Biochemist: What surface does this nanobody cover on its target, a MIP18 family-like domain-containing protein?

Target: MAGEVTQERVMEALKEVYDPEIPFNVVDLGLVYGVEVDGRKVKVKMTLTAIGCPMSYFLVEMVRDVIKEKIPEVEDVEVDLVFDPPWTPDRIKPEVRRLLGI

Starting nanobody: EVQLVESGGGVVQPGGSLRLSCAASGFTSNNYLMYWYRQAAGIERELIASITSRGGTFYVDSVKGRFTISRDNSENTMYLQMNSLRAEDTGLYYCAARSVESLGLPSEDAYYWGQGTLVTVSS

Co-folded model of the target and the binder:
């Protein structure tokens, strides 16, 4: 039975998406700035751990792919990469900061 | 100053194995992330695997199950064990490293790079 597309389901799916350059999930790294759901359409507002990162395209595609895999009801995923406000390591979950030694 | 030196590249048959090494020097602590990138002729350098100082790893799908990244912090050396090699694995393999203190800085200032070691998979 198909379920409702919700912000909670999207955030759970995003916990399965790992940053390739810092191998923890994008939620725990503090990279997700917001999630908007409009029916079966999802918009993810997120950033990167380094400005000008060459892996940005790869990460965007991973986000799209994982959301569609985990939430088959989703019709469209838009990823909006933003750099304002700038990401800082303070956004990383405390447990992850300790594992990184920061 | 930081230096990364790759070794272990060579010519190998499809289905074969190689083990690459990257010796790191000049870091003041073990607290840095390490990476293997590869570059095939005519395309952009691509990340294939990463490892933290505490053993956390990431692999791109094209190498999962075939390649294993590992690290010996006491020797400041990272390895890439490559099994079941395919022609599409041919390329120049680069070691890279990023200090955790550089997180949030521009990408160009955050990374150290080796000069690369060539892997050729052909019969």
């Amino acid at each position: 039975m198909a379920g409702e597309v919700t912000q909670e389901r999207v955030m759970e799916a995003l916990k399965e998406v790992y940053d390739p350059e810092i191998p923890f999930n994008v939620v725990d790294l503090g990279l997700v700035y917001g999630v908007e759901v409009d029916g079966r359409k999802v918009k993810v507002k997120m950033t990167l751990t380094a400005i000008g990162c060459p892996m940005s395209y790869f990460l965007v595609e991973m986000v799209r792919d994982v959301i569609k895999e985990k939430i088959p009801e989703v019709e469209d995923v838009e990823v909006d990469l933003v750099f304002d406000p700038p990401w800082t390591p303070d956004r990383i979950k405390p447990e992850v900061r300790r594992l990184l030694g920061i | 100053e930081v230096q990364l030196v790759e070794s272990g590249g060579g010519v190998v048959q499809p289905g074969g194995s190689l083990r690459l090494s990257c010796a790191a020097s000049g870091f003041t602590s073990n607290n840095y992330l390490m990476y293997w990138y590869r570059q095939a002729a005519g395309i952009e350098r691509e990340l294939i695997a990463s490892i933290t100082s505490r053993g956390g790893t990431f692999y791109v799908d094209s190498v999962k199950g075939r390649f294993t990244i590992s690290r010996d912090n006491s020797e400041n050396t990272m390895y890439l064990q490559m099994n079941s090699l395919r022609a599409e694995d041919t390329g120049l393999y680069y070691c890279a490293a990023r200090s955790v203190e550089s997180l949030g800085l521009p990408s160009e200032d955050a990374y150290y790079w080796g000069q690369g070691t060539l892997v050729t998979v052909s019969s």

Structural biologist: Mainly the target's loop from Y18 to F24, where acidic E21 sits among hydrophobic residues, along with a loop around T49 and the C-terminal end, L99 to I102. Numbering is sequential along each chain, with no antibody scheme. All structures and outcomes here are computed predictions, plausible but untested by experiment.

Biochemist: What does Y111R do in the binder's CDR3?

Structural biologist: Predicted binding is unchanged, so the starting design remains the running best. Tyrosine's hydrogen bond to target E21 becomes a salt bridge, but binder R98, G104 and S107 lose hydrogen bonds to the target backbone at T49 and I51. The gain and losses may cancel.

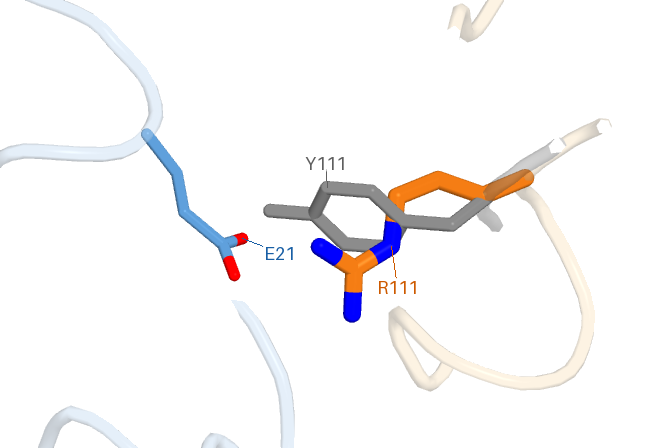
Y111R beside target E21, with the old side chain gray, the new one orange and the target blue. Here and below, any dashes link polar atoms that lie close in one sampled model; some don't hold up in repeat predictions, and the text doesn't count them.

Biochemist: And S50Y, in CDR2?

Structural biologist: That variant is predicted to bind worse and is set aside. Serine hydrogen-bonds to the backbone of target P20. With tyrosine, the nanobody cannot be placed reliably, perhaps because the ring needs more room than this close approach allows.

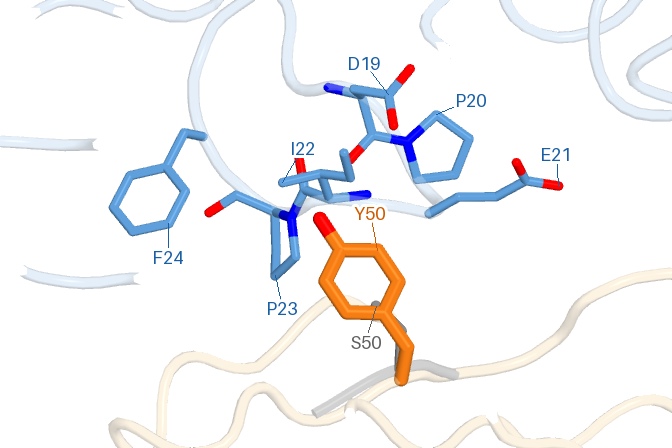
S50Y laid onto the earlier design's pose, with target D19 to F24.

Biochemist: What about F58D/L103I/Y111W?

Structural biologist: Predicted binding is reduced, so none is kept. Originally, CDR2's F58 rests against target Y18, P20 and P23, CDR3's L103 meets target I22, W87 and P89, and binder Y111 bonds to target E21. The variant has no dependable pose. Putting a charge on a hydrophobic patch could be costly, but the substitutions cannot be separated.

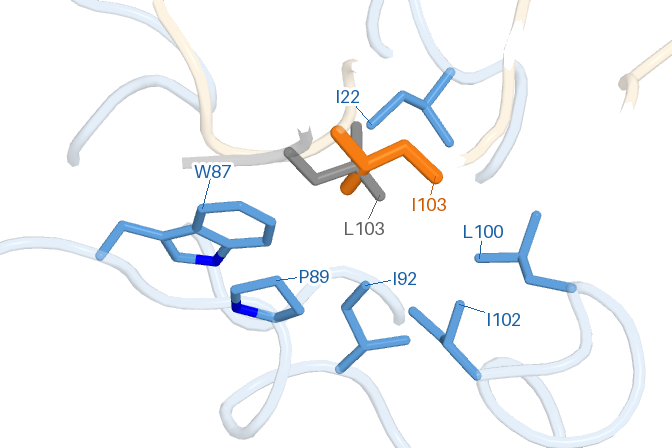
L103I among target residues including I22, W87 and P89.

Biochemist: How does R54E/S99N/V100I fare?

Structural biologist: It is predicted to bind about as well, and the running best stays. In CDR2, R54's hydrogen bond to the backbone of target R98 gives way to a glutamate grazing target L99. In CDR3, position 99 has no lasting contact either way, while isoleucine keeps valine's contact with target I102 and adds target L100.

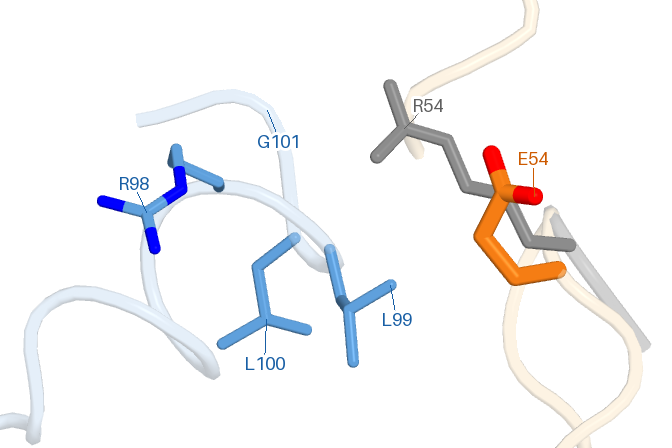
R54E beside target R98 to G101.

Biochemist: And R54G alone?

Structural biologist: Predicted binding is unchanged, and glycine is not adopted. The bond to target R98 disappears with nothing steady replacing it, suggesting that the binder's arginine contributes little overall.

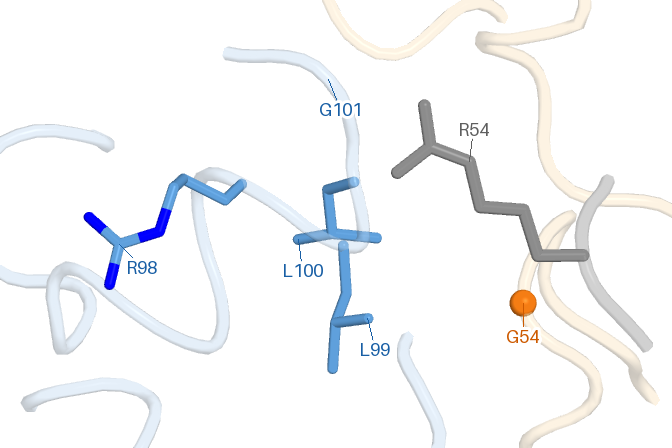
R54G with target R98, L99, L100 and G101.

Biochemist: What happens with G56N, also in CDR2?

Structural biologist: Predicted binding is greatly improved, making this the running best. Glycine only brushes target P23, whereas asparagine lies against target F24. A side chain here probably covers aromatic surface that glycine cannot reach.

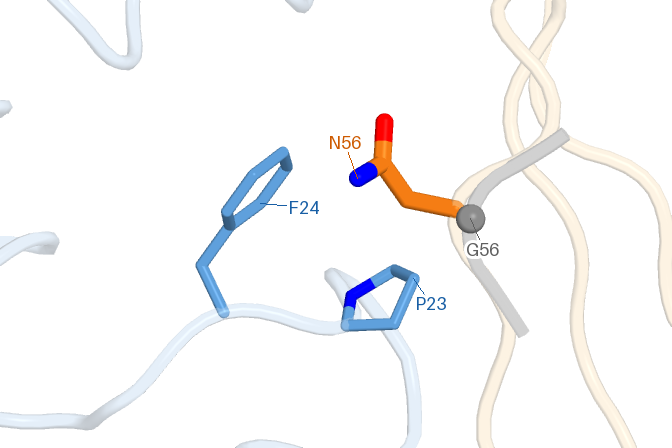
G56N beside target P23 and F24.

Biochemist: On that background, what does L33W/T52L/P106W do?

Structural biologist: It is predicted to bind far worse and is dropped. Beforehand, CDR1's L33 lightly touches target E21 to P23 and L100, CDR2's T52 sits against target P23, and CDR3's P106 skims target I51. Afterwards no reliable pose emerges. Every substitution adds bulk, so crowding is plausible, though I cannot say where.

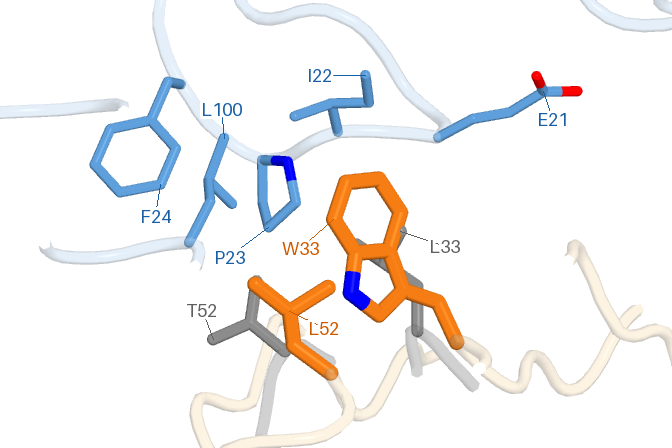
L33W and T52L with target E21 to F24 and L100.

Biochemist: And N56G/D109E/Y111R?

Structural biologist: Predicted binding is sharply reduced, so the running best stands. Binder position 56 loses target F24, and position 109 in CDR3 makes no steady contact before or after. Binder R111 forms a salt bridge with target E21, while binder G104 loses its backbone bond to target T49. The return to glycine is the likeliest cause, since G56N alone matters greatly and Y111R alone is neutral.

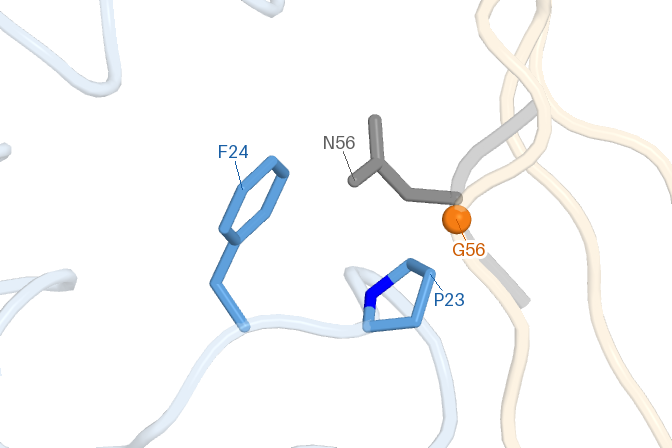
N56G beside target P23 and F24.

Biochemist: What about the binder's F58M?

Structural biologist: The variant is predicted to bind worse, so phenylalanine stays. Its ring contacts target Y18 and P20 in the running best, while methionine contacts target Y18 and P23. Both are hydrophobic, but a flat, rigid ring may fit tyrosine and proline surfaces better than a flexible chain.

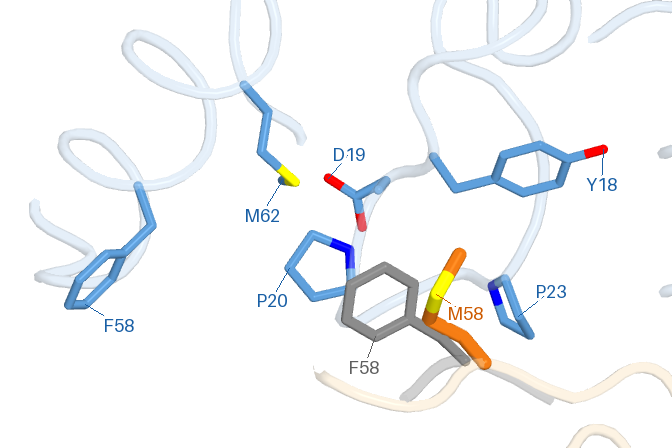
Binder F58M with target residues including Y18, P20 and P23.

Biochemist: How does N56W compare?

Structural biologist: Predicted binding is reduced, and asparagine remains. Tryptophan keeps the contact with target F24 and reaches target L99, while binder Y37 and R98 gain hydrogen bonds to target E21 and T49, respectively. These added contacts do not explain the decline.

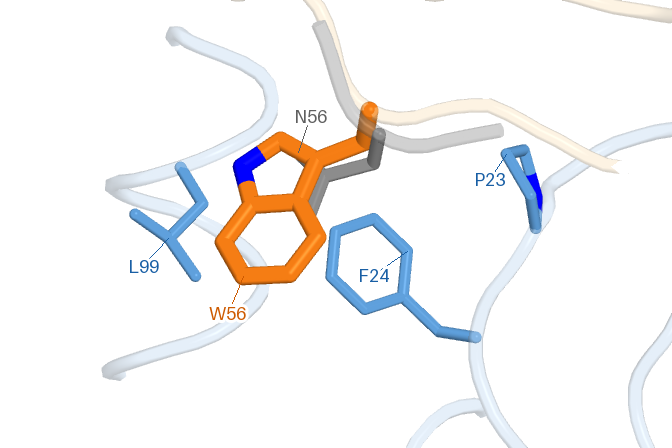
N56W with target P23, F24 and L99.

Biochemist: What does R54A do?

Structural biologist: It is predicted to bind better and joins G56N in the running best. Arginine and alanine both lean on target L99 here. A methyl group may preserve that contact without the cost of confining a long, charged chain. Glycine and glutamate, in the earlier neutral variants, make little or no such contact, although their background differs.

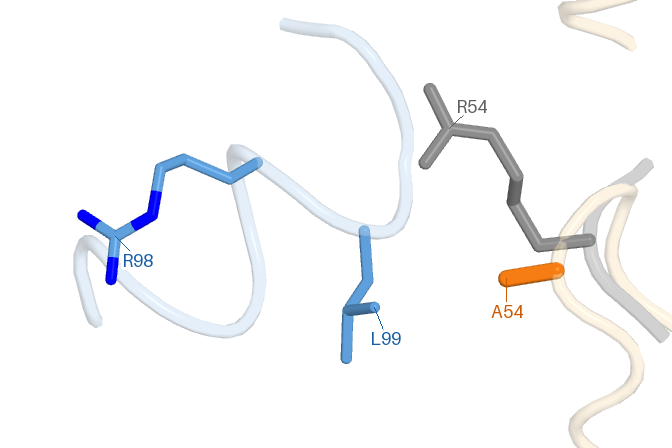
R54A beside target R98 and L99.

Biochemist: And N56W with that alanine in place?

Structural biologist: Predicted binding is greatly reduced, so asparagine stays. Either residue lies against target F24, and the variant gains hydrogen bonds from binder N31 to target L100 and from binder R98 to target T49. Again the contacts give no explanation; tryptophan's bulk may carry a cost they do not show.

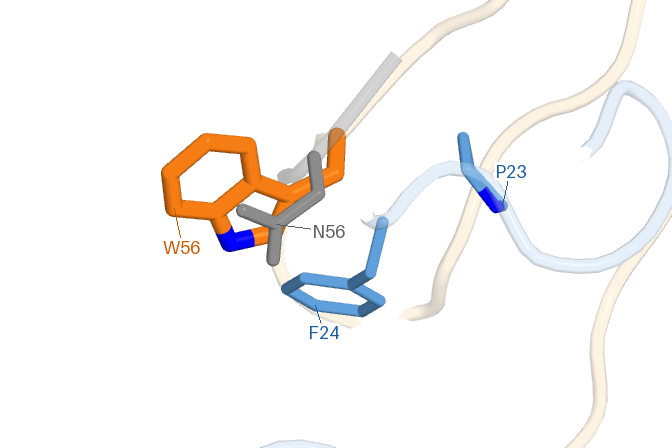
N56W beside target P23 and F24.

Biochemist: What about S107L in CDR3?

Structural biologist: Predicted binding is about the same, and serine is retained. It skims the target's A50 to P54 stretch, whereas leucine settles against A50 and C53 there. Extra hydrophobic contact on this loop seems to bring little.

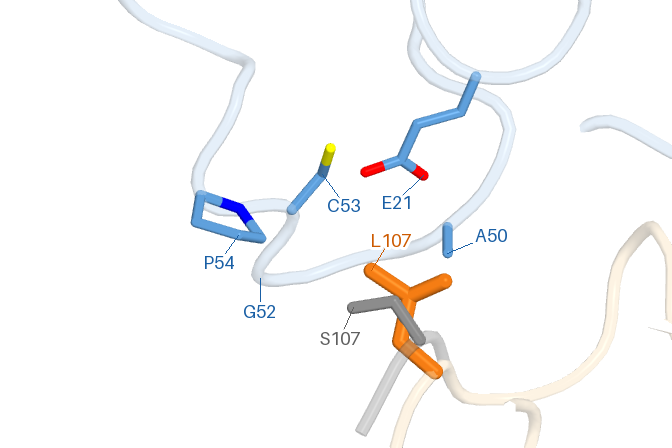
S107L with target E21, A50, G52, C53 and P54.

Biochemist: And Y111A?

Structural biologist: It leaves predicted binding unchanged and is not carried forward. Alanine gives up the hydrogen bond to target E21, and binder G104 loses its backbone bond to target T49. The tyrosine appears dispensable, perhaps because other binder residues also engage E21.

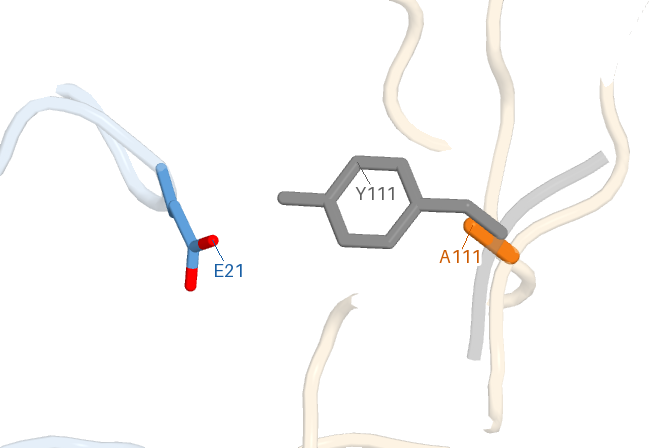
Y111A beside target E21.

Biochemist: How does S50R/T52V/L103K fare?

Structural biologist: This variant is predicted to bind much worse and is discarded. In the running best, binder S50 bonds to target P20's backbone, T52 rests on target P23, and L103 meets target I22 and W87. The variant's placement is uncertain. Long, charged residues may suit neither the close approach at 50 nor the hydrophobic patch facing 103, but no substitution is isolated.

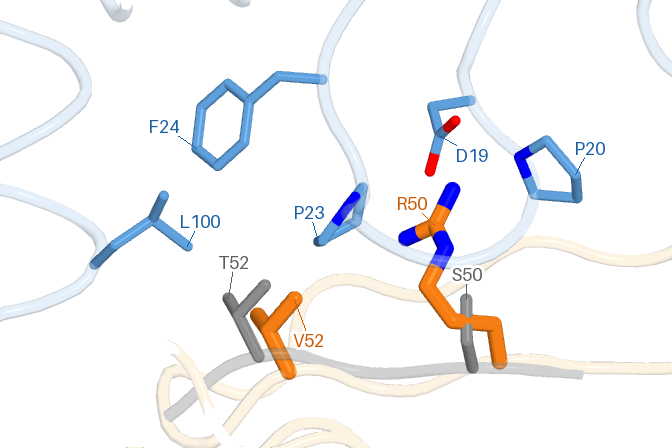
S50R and T52V with target D19, P20, P23, F24 and L100.

Biochemist: What about T52A/S99D/Y111K?

Structural biologist: Predicted binding is improved, and all three enter the running best. Binder position 52 shifts from target P23 to F24, D99 has no steady contact, like the serine before it, and K111 replaces the hydrogen bond to target E21 with a salt bridge. Binder S107 also gains a hydrogen bond to E21, while binder L47 loses contact with target M55 and binder G104 loses its bond to target T49. A closer fit at F24 or better charge pairing could contribute, but the credit belongs to the set.

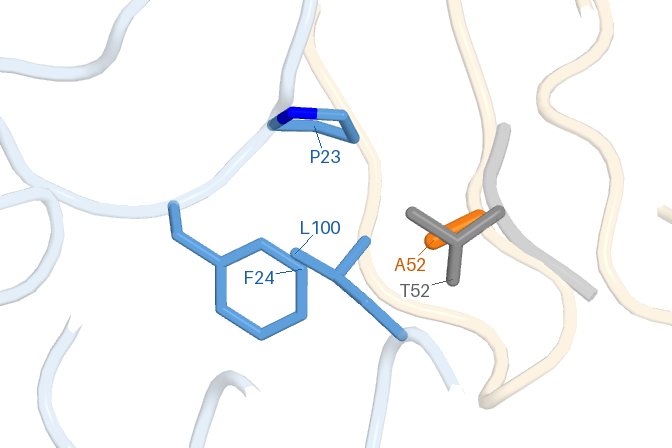
T52A with target P23, F24 and L100.

Biochemist: And N56S?

Structural biologist: Predicted binding is unchanged, so the running best keeps asparagine, which now touches target P23 and F24. Serine retains F24 and hydrogen-bonds to the backbone of P23. Either small polar side chain seems to serve.

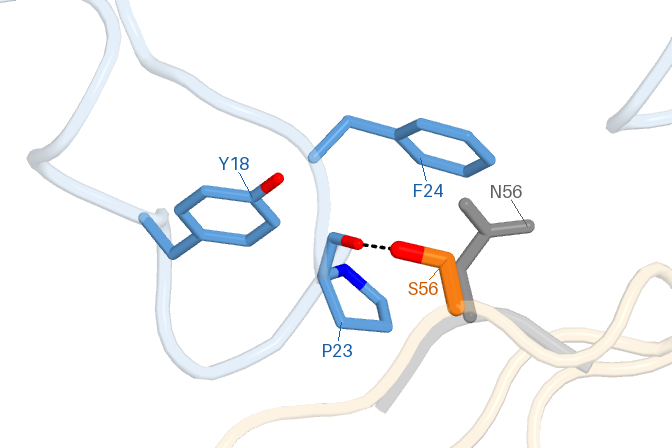
N56S with target Y18, P23 and F24.

Biochemist: Which design is best overall?

Structural biologist: The one carrying T52A/R54A/G56N/S99D/Y111K. It is predicted to bind far better than the starting nanobody, and its interface is modelled with confidence.

Final sequence: EVQLVESGGGVVQPGGSLRLSCAASGFTSNNYLMYWYRQAAGIERELIASIASAGNTFYVDSVKGRFTISRDNSENTMYLQMNSLRAEDTGLYYCAARDVESLGLPSEDAKYWGQGTLVTVSS

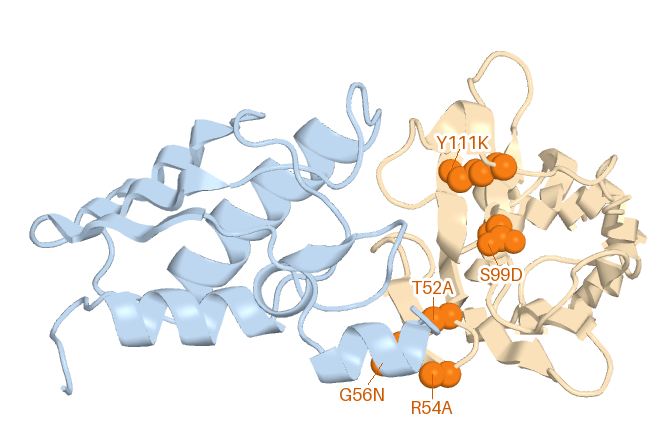
The final complex, with the target pale blue, the binder pale orange and side chains that differ from the start as orange spheres.

Biochemist: So what does this target want from a binder?

Structural biologist: The predictions favor a compact CDR2 fitted against the target's Y18 to F24 loop. The clearest preference is at binder position 56, for asparagine or serine against target F24 over either glycine or tryptophan. They also favor alanine at 54 against target L99, phenylalanine at 58 against target P20, and serine at 50 bonding to that proline's backbone. Alanine at 52 is supported only as part of a combination.

In the final model, target E21 is held by binder Y35, R98, S107 and K111, a set of hydrogen-bond donors and positive charges, though position 111 tolerates several side chains. Binder L47, V100 and L103 provide hydrophobic contact with target P20, I102 and I22, respectively, but none is varied alone.

The predictions argue against large aromatic residues at binder positions 50 and 56. Less certainly, because the evidence comes from combined substitutions, they disfavor extra bulk at 33, 52 and 106, and charges at 50, 58 and 103.